# Design review: a minibinder against a Bacteroidota cupin domain-containing protein

The starting design was an 88-residue minibinder that rested two helices and a C-terminal tail against its target, a cupin domain-containing protein from Bacteroidota. All structures and binding effects described here were predicted by computation, and none is an experimental finding.

Target sequence: MISKKIIYGCEGRGDAGIPYLTRYTLIQRKTWQLCLHVFHRSDHPDFHDHPWNFWTLVLWRGYIERLPGGKSRRIWPGMLLYRPATHAHWVQLHPIYDRNTQDRAKIGKRLGERTAVTLCLMGRRRRVWGFFTEGSWVTWYNYFIKKGCL

Starting binder sequence: QEEMEELRKLIKLVKEFVNSNENDLEFELKSDDGIIRAKVKKKNGKIRIRVEDDNGETRILTGDLSKTSLEEFVAEAFSLFFGDGFAI

The two are predicted to dock like this:
């Protein structure tokens, strides 16, 4: 049975009440799951790792994968990617700019982000994941406690 | 967001238990993967949480009640079952 979960932002991150991700769990098993992800907004720009190894198939629009060391990769629709649980990144959606305004000060103004859709196959949970902030790794729960989200 | 709210409720439940005269707390949670069973004990100024799923996966944590942040302690104990929605 397909289930749906909407992930929202939180007040401590300045995005409370705004959908961040919609996850449709298409298949759920003890050691793996297949999900459809609808990204509504970019990740917060703190790099994070993952609790499982995963495959991602990009179905719609794609995104920019930001990587430690100032690196990035453009991820296009149709690409199939594998990432180990230790892979650190944040996902940046492609920006929407104001190209139609007659106001010269608003040319190139950022209006929003383009929704992306992926199909994600996740393995079993192998580790506790977290965020890389200010030169250290912090578990996801301590990160969210510090942000006032938990 | 529902995962965060569920975890907040668990933190509140354990805080209320710590402040009570009871020395044992047992409860079950229903998850998408089955039932999660939790046992919480306090004795001699210490708190112990045992969390177990239907597959026998178990997390056991012990903390000193005078030194431990209950928010962090409970979150760590249940970390195997929450938070994956933000790891993408």
């Amino acid at each position: 049975m397909i289930s749906k979960k909407i992930i929202y932002g939180c007040e401590g991150r300045g995005d409370a009440g705004i959908p961040y991700l919609t996850r449709y769990t298409l298949i759920q098993r003890k050691t793996w799951q297949l999900c459809l992800h609808v990204f509504h907004r970019s990740d917060h720009p703190d790099f994070h790792d993952h609790p499982w190894n995963f495959w991602t198939l990009v179905l719609w629009r794609g995104y920019i994968e930001r990587l430690p060391g100032g690196k990035s990769r453009r991820i296009w629709p149709g690409m199939l990617l594998y990432r180990p649980a230790t892979h650190a990144h944040w996902v940046q959606l492609h920006p929407i700019y104001d190209r139609n305004t007659q106001d010269r000060a608003k040319i190139g103004k950022r209006l929003g982000e383009r929704t992306a859709v992926t199909l994600c196959l996740m393995g079993r949970r192998r580790r506790v994941w977290g965020f890389f902030t200010e030169g250290s790794w912090v578990t996801w729960y301590n990160y969210f406690i510090k942000k006032g989200c938990l | 967001q529902e995962e965060m709210e569920e975890l907040r409720k668990l933190i509140k439940l354990v805080k209320e238990f710590v402040n009570s005269n009871e020395n044992d707390l047992e409860f079950e949670l229903k998850s998408d993967d089955g039932i999660i069973r939790a046992k919480v004990k306090k004795k001699n100024g210490k708190i112990r949480i045992r969390v177990e799923d239907d597959n026998g996966e178990t997390r056991i944590l012990t903390g000193d009640l005078s030194k431990t942040s209950l928010e962090e302690f409970v979150a760590e104990a249940f970390s195997l079952f929450f938070g994956d929605g933000f790891a993408i």

The binder's helix 1 placed Met4 and Leu7 on a hydrophobic patch formed by target Trp140, Phe144 and Leu150, while helix 2 lay across target Tyr141. In the tail, Phe82 leaned on target Trp140, Asp84 formed a salt bridge with target Arg125, and Phe86, Ala87 and Ile88 reached an aromatic pocket that included target Tyr20, Phe39 and Trp129.

Each trial mutated the parent sequence, meaning the best design at that point, and only a predicted improvement replaced it.

## The tail and its neighbouring helices

In trial 1, the F82P variant's predicted binding fell far below that of the parent sequence. Binder Phe82 had rested against target Trp140, and with proline there the complex could not be modelled reliably. Proline removes the aromatic ring and restricts the backbone, either of which may have unsettled the tail.

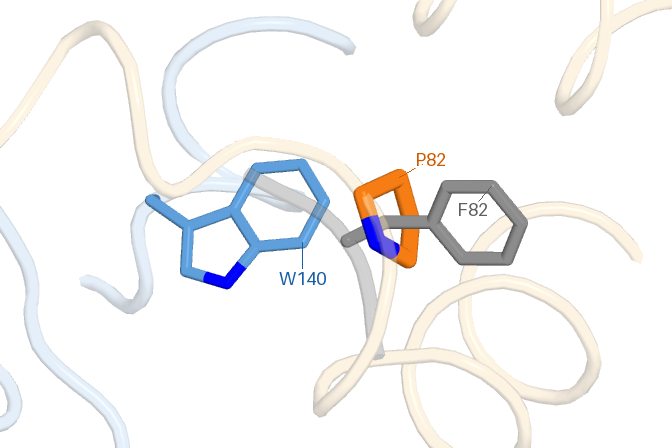
Binder mutation F82P beside target Trp140, with the old side chain in gray, the new one in orange and the target in blue. These views use one predicted model apiece and draw its polar contacts as dashes; the discussion ignores those that don't recur across predictions.

In trial 2, with M4I, A75F, F86V and A87F, the modelled bond with the target was weaker than in the parent sequence. The original residues had met target Phe144, Tyr141 and Trp129, among others. Both helices and the tail changed together and no dependable placement emerged, so no single mutation could be blamed.

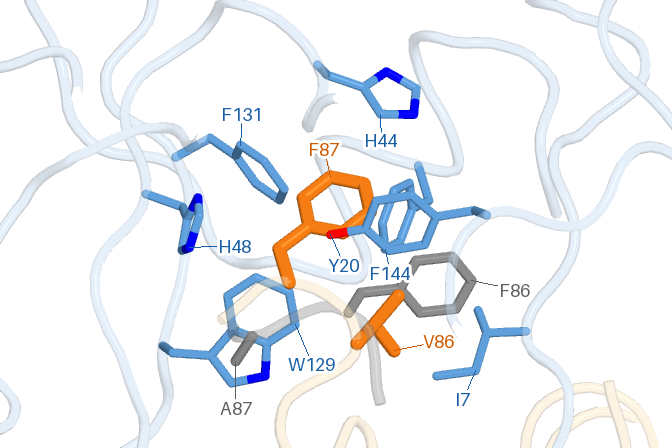
A87F and F86V among target Ile7, Tyr20, His48, Trp129 and Phe144.

## The helices and the rim of the site

In trial 3, the interaction made by the Q1R variant was predicted to stay about as strong as that of the parent sequence. Arginine lay against target Tyr8 just as glutamine had, suggesting that either long polar side chain could serve at the binder's N-terminus.

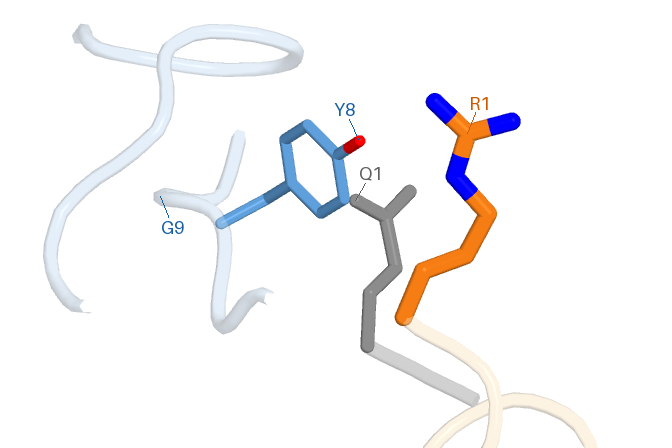
Q1R near target Tyr8 and Gly9.

In trial 4, R59A and F81I lowered predicted binding. Binder Arg59 and Phe81 had only grazed target Val128 and Arg125, respectively, and their replacements held no lasting contact. The binder shifted, bringing its Leu7, Ile11 and Glu71 onto target Tyr141, while its Glu76 left that ring and its Glu72 left target Asn142. The replaced residues may have helped position the binder indirectly.

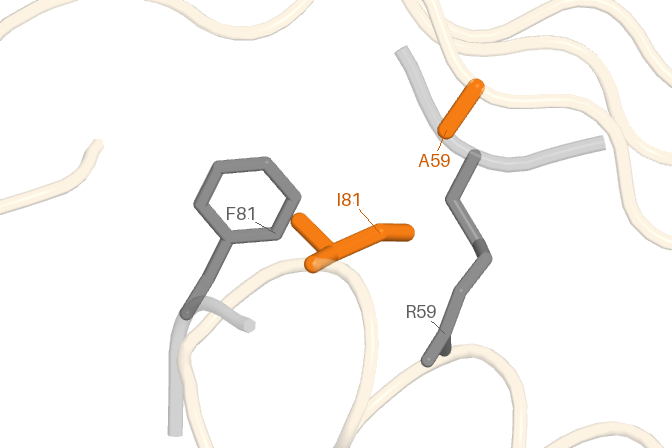
R59A and F81I, with the old binder laid onto the new pose and no target residue close enough to draw.

Given L7I, E71M, A75T and F82E, the trial 5 variant was expected to fall far short of the parent sequence in binding. The old side chains had lain along target Trp140, Tyr141, Ile145 and Leu150, but the new ones could not be placed with confidence. Losing binder Phe82 was a plausible cause, as in trial 1, though it was not isolated here.

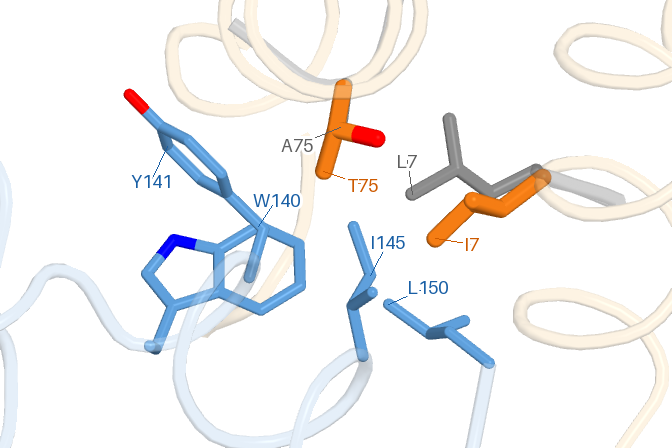
L7I and A75T beside target Trp140, Tyr141, Ile145 and Leu150.

In trial 6, the variant with N55D and I88V was predicted to associate about as readily as the parent sequence. Binder Asp55 turned a simple contact with target Lys30 into a salt bridge. The shorter Val88 kept target Phe39 but no longer reached Tyr20 or Leu21. A gain may have offset a loss, or neither may have mattered much.

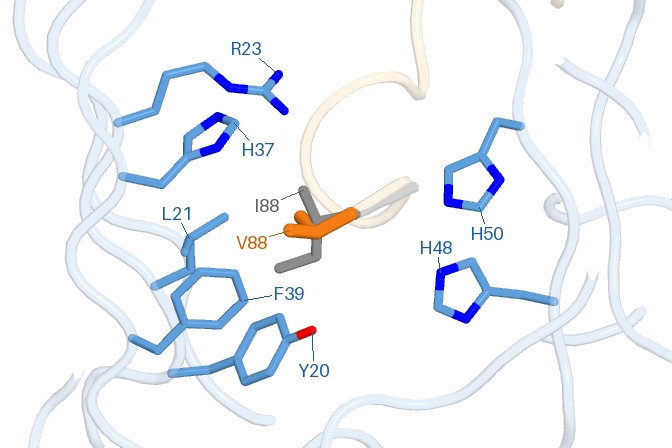
I88V among target Tyr20, Leu21, Phe39, His48 and His50.

In trial 7, the variant with D33K and E71K outperformed the parent sequence in predicted binding. Binder Glu71 had only brushed target Ile145, whereas Lys71 lay along Ile145 and Leu150 and hydrogen-bonded to the Leu150 backbone. Binder Lys33 gave up aspartate's hydrogen bond to target Gln28. Lysine's hydrocarbon stem and terminal amine suit a greasy surface beside a backbone oxygen, making position 71 the likelier contributor, though neither mutation was tested alone. Both were carried forward.

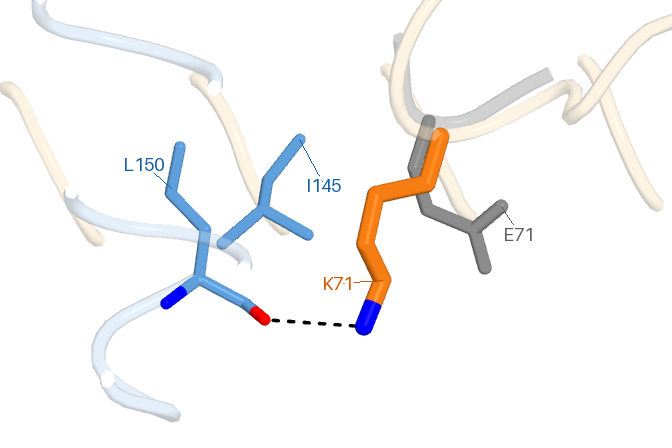
E71K beside target Ile145 and Leu150.

In trial 8, the L7F variant's computed bond with the target was weaker than that of the new parent sequence. Phenylalanine touched target Trp140 and Leu150 as leucine had, so the contacts did not explain the loss. The rigid ring may have fitted the space less well.

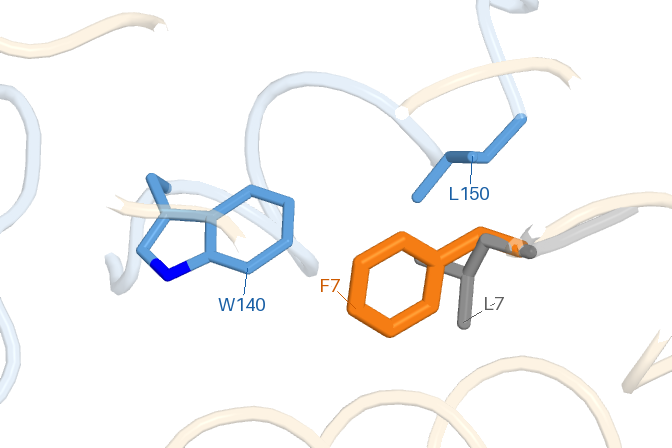
L7F beside target Trp140 and Leu150.

## Helix 2 and the base of the tail

In trial 9, the interaction made by the E76V and G83F variant lost predicted strength against the parent sequence. Binder Val76 stayed on target Tyr141. Binder Phe83 reached target Trp140 but lacked glycine's backbone hydrogen bond to target Trp129, and binder Ser79 came away from Tyr141. These losses may have outweighed the added packing.

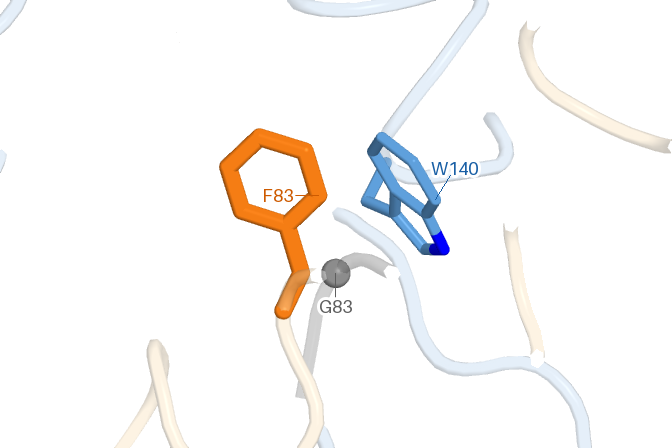
G83F beside target Trp140.

In trial 10, D84L lowered modelled binding. Leucine kept the backbone hydrogen bond to target Arg23 and lay against target Trp52 and Arg125, but could not reproduce aspartate's salt bridge to Arg125. Between these arginines, a negative charge appeared more useful than hydrophobic surface.

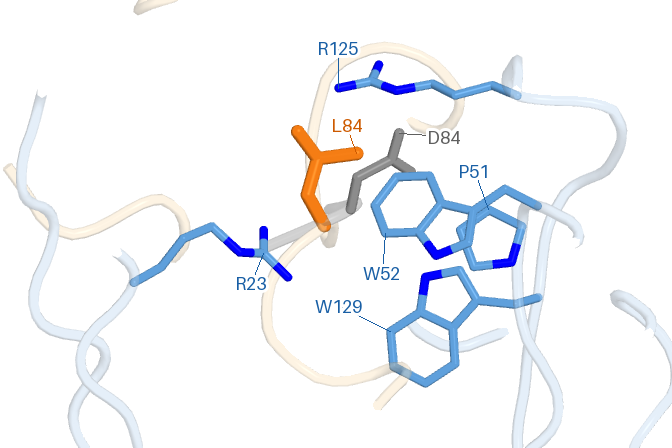
D84L among target Arg23, Pro51, Trp52, Arg125 and Trp129.

Given Q1R, R8P, L80K and F82L, the trial 11 variant was expected to bind less well than the parent sequence. Binder Pro8 touched target Leu150 but lost arginine's hydrogen bond to the target Cys149 backbone. Binder residue 1 left target Tyr8, and the salt bridge from binder Glu3 to target Lys5 disappeared. Binder Lys80 made a backbone hydrogen bond to target Arg125, while contacts at position 82 remained faint. Proline may have distorted helix 1, but its effect was not separable.

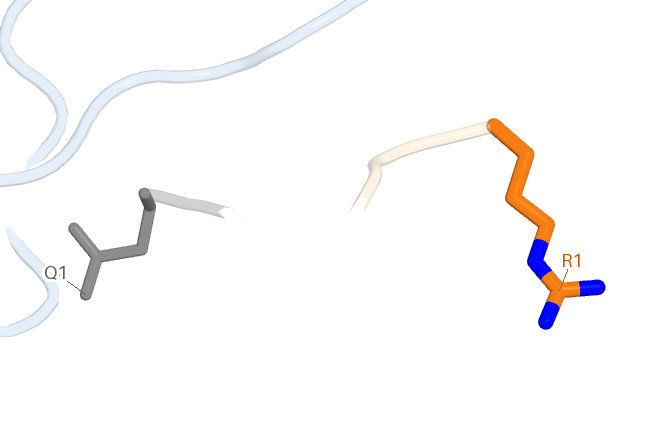
Q1R, with the old binder laid onto the new pose and no target residue near enough to draw.

In trial 12, the E76Y variant was predicted to associate about as readily as the parent sequence. Tyrosine sat on target Tyr141 as glutamate had, suggesting that this contact neither needed a negative charge nor profited from another ring.

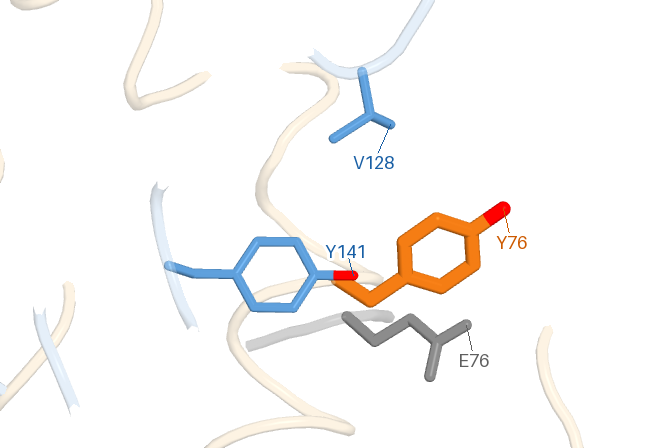
E76Y near target Val128 and Tyr141.

In trial 13, the E72D variant underperformed the parent sequence in computed binding. Binder Glu72 had rested against target Asn142 and Ile145, which aspartate only skimmed. Since the charge was unchanged, the shorter reach was the probable cause.

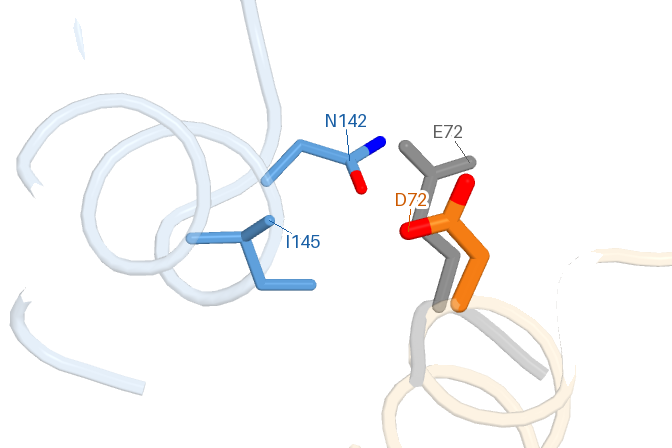
E72D beside target Asn142 and Ile145.

## The tail and the aromatic pocket

In trial 14, with E2D, E76K, L80P and A87Y, the predicted bond with the target was stronger than in the parent sequence. Binder Ala87 had touched target Pro51, Trp52 and Trp129. Tyrosine there nestled among target Tyr20, Asp43, His48, Trp129, Phe131 and Phe144 and hydrogen-bonded to target Arg13. Binder Asp2 grazed target Tyr8, Lys76 stayed on target Tyr141, and Pro80 made a backbone hydrogen bond to target Arg125.

A ring with a polar tip suits such a mixed pocket, so A87Y seemed the likeliest contributor. It was not isolated, however, and phenylalanine at this position had been part of the predicted loss in trial 2. All four mutations were carried forward.

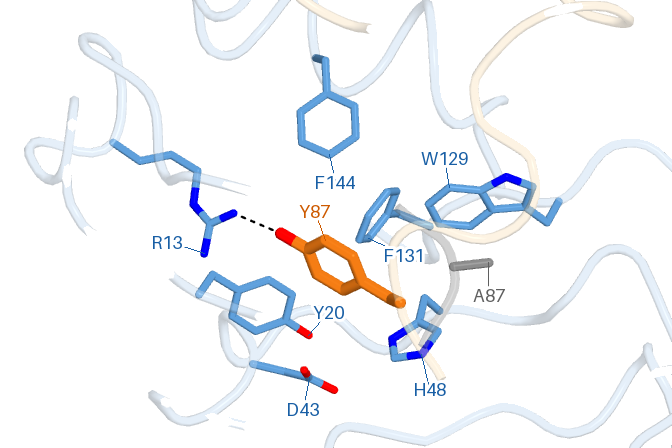
A87Y among target Arg13, Tyr20, Asp43, His48, Trp129, Phe131 and Phe144.

In trial 15, the interaction made by the F86Y variant roughly kept the predicted strength of the parent sequence. Both rings met target Ile7, Trp129, Trp140 and Phe144, and the hydroxyl gained no evident partner. The binder retained Phe86.

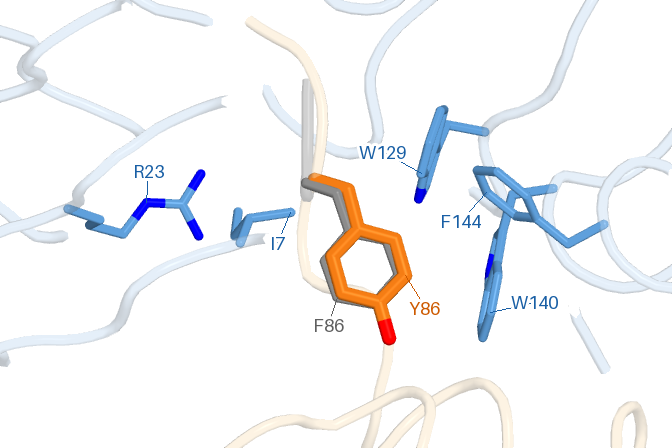
F86Y among target Ile7, Arg23, Trp129, Trp140 and Phe144.

In trial 16, G83M raised predicted binding. Methionine preserved glycine's backbone hydrogen bond to target Trp129 and added packing against target Trp140 and Phe144. Its flexibility may have let it fill this space without sacrificing the bond that phenylalanine lost in trial 9. The mutation was kept.

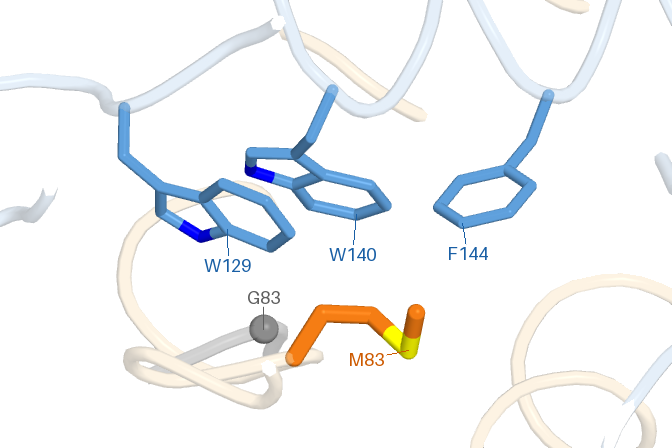
G83M beside target Trp129, Trp140 and Phe144.

## The interface as a whole

The best design came from trial 16 and carried E2D, D33K, E71K, E76K, L80P, G83M and A87Y. It was predicted to bind far better than the starting design, and its interface was modelled with confidence.

Final binder sequence: QDEMEELRKLIKLVKEFVNSNENDLEFELKSDKGIIRAKVKKKNGKIRIRVEDDNGETRILTGDLSKTSLKEFVAKAFSPFFMDGFYI

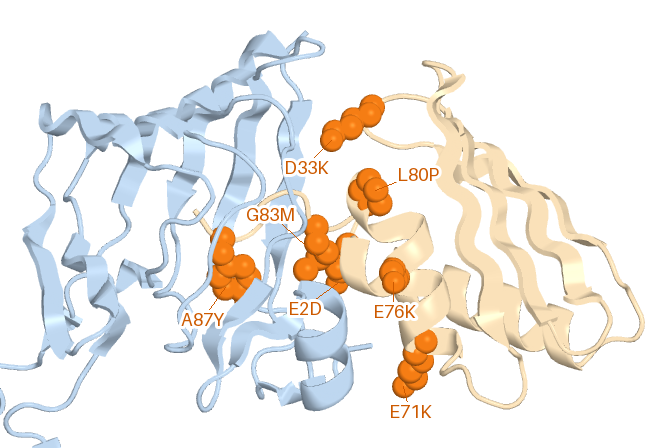
The final complex, with the target in pale blue, the binder in pale orange and side chains that differ from the start as orange spheres.

The predictions favored a binder tail that filled the target's aromatic surface while keeping its backbone hydrogen bonds. Single mutations supported flexible, hydrophobic methionine at 83 and acidic aspartate at 84, although in the final model Asp84 bonded to target Arg23, Gln33 and Trp52 rather than Arg125. Position 86 accepted phenylalanine or tyrosine. The best design also held phenylalanine at 82, tyrosine at 87 and a branched hydrophobic residue at 88, with the evidence for the last two coming from combined mutations.

On the binder's helices, the predictions favored leucine at 7 against target Trp140 and Leu150, glutamate's reach at 72 toward target Asn142, and probably lysine at 71 beside the target's C-terminus. Binder Met4 and Arg8 also held that end of the target, while positions 1 and 76 appeared tolerant.

The clearest choices to avoid were proline at 82, phenylalanine at 7, aspartate at 72 and leucine at 84, each of which lowered predicted binding on its own. Proline at 8 and phenylalanine at 83 were suspect too, but were tested only alongside other mutations.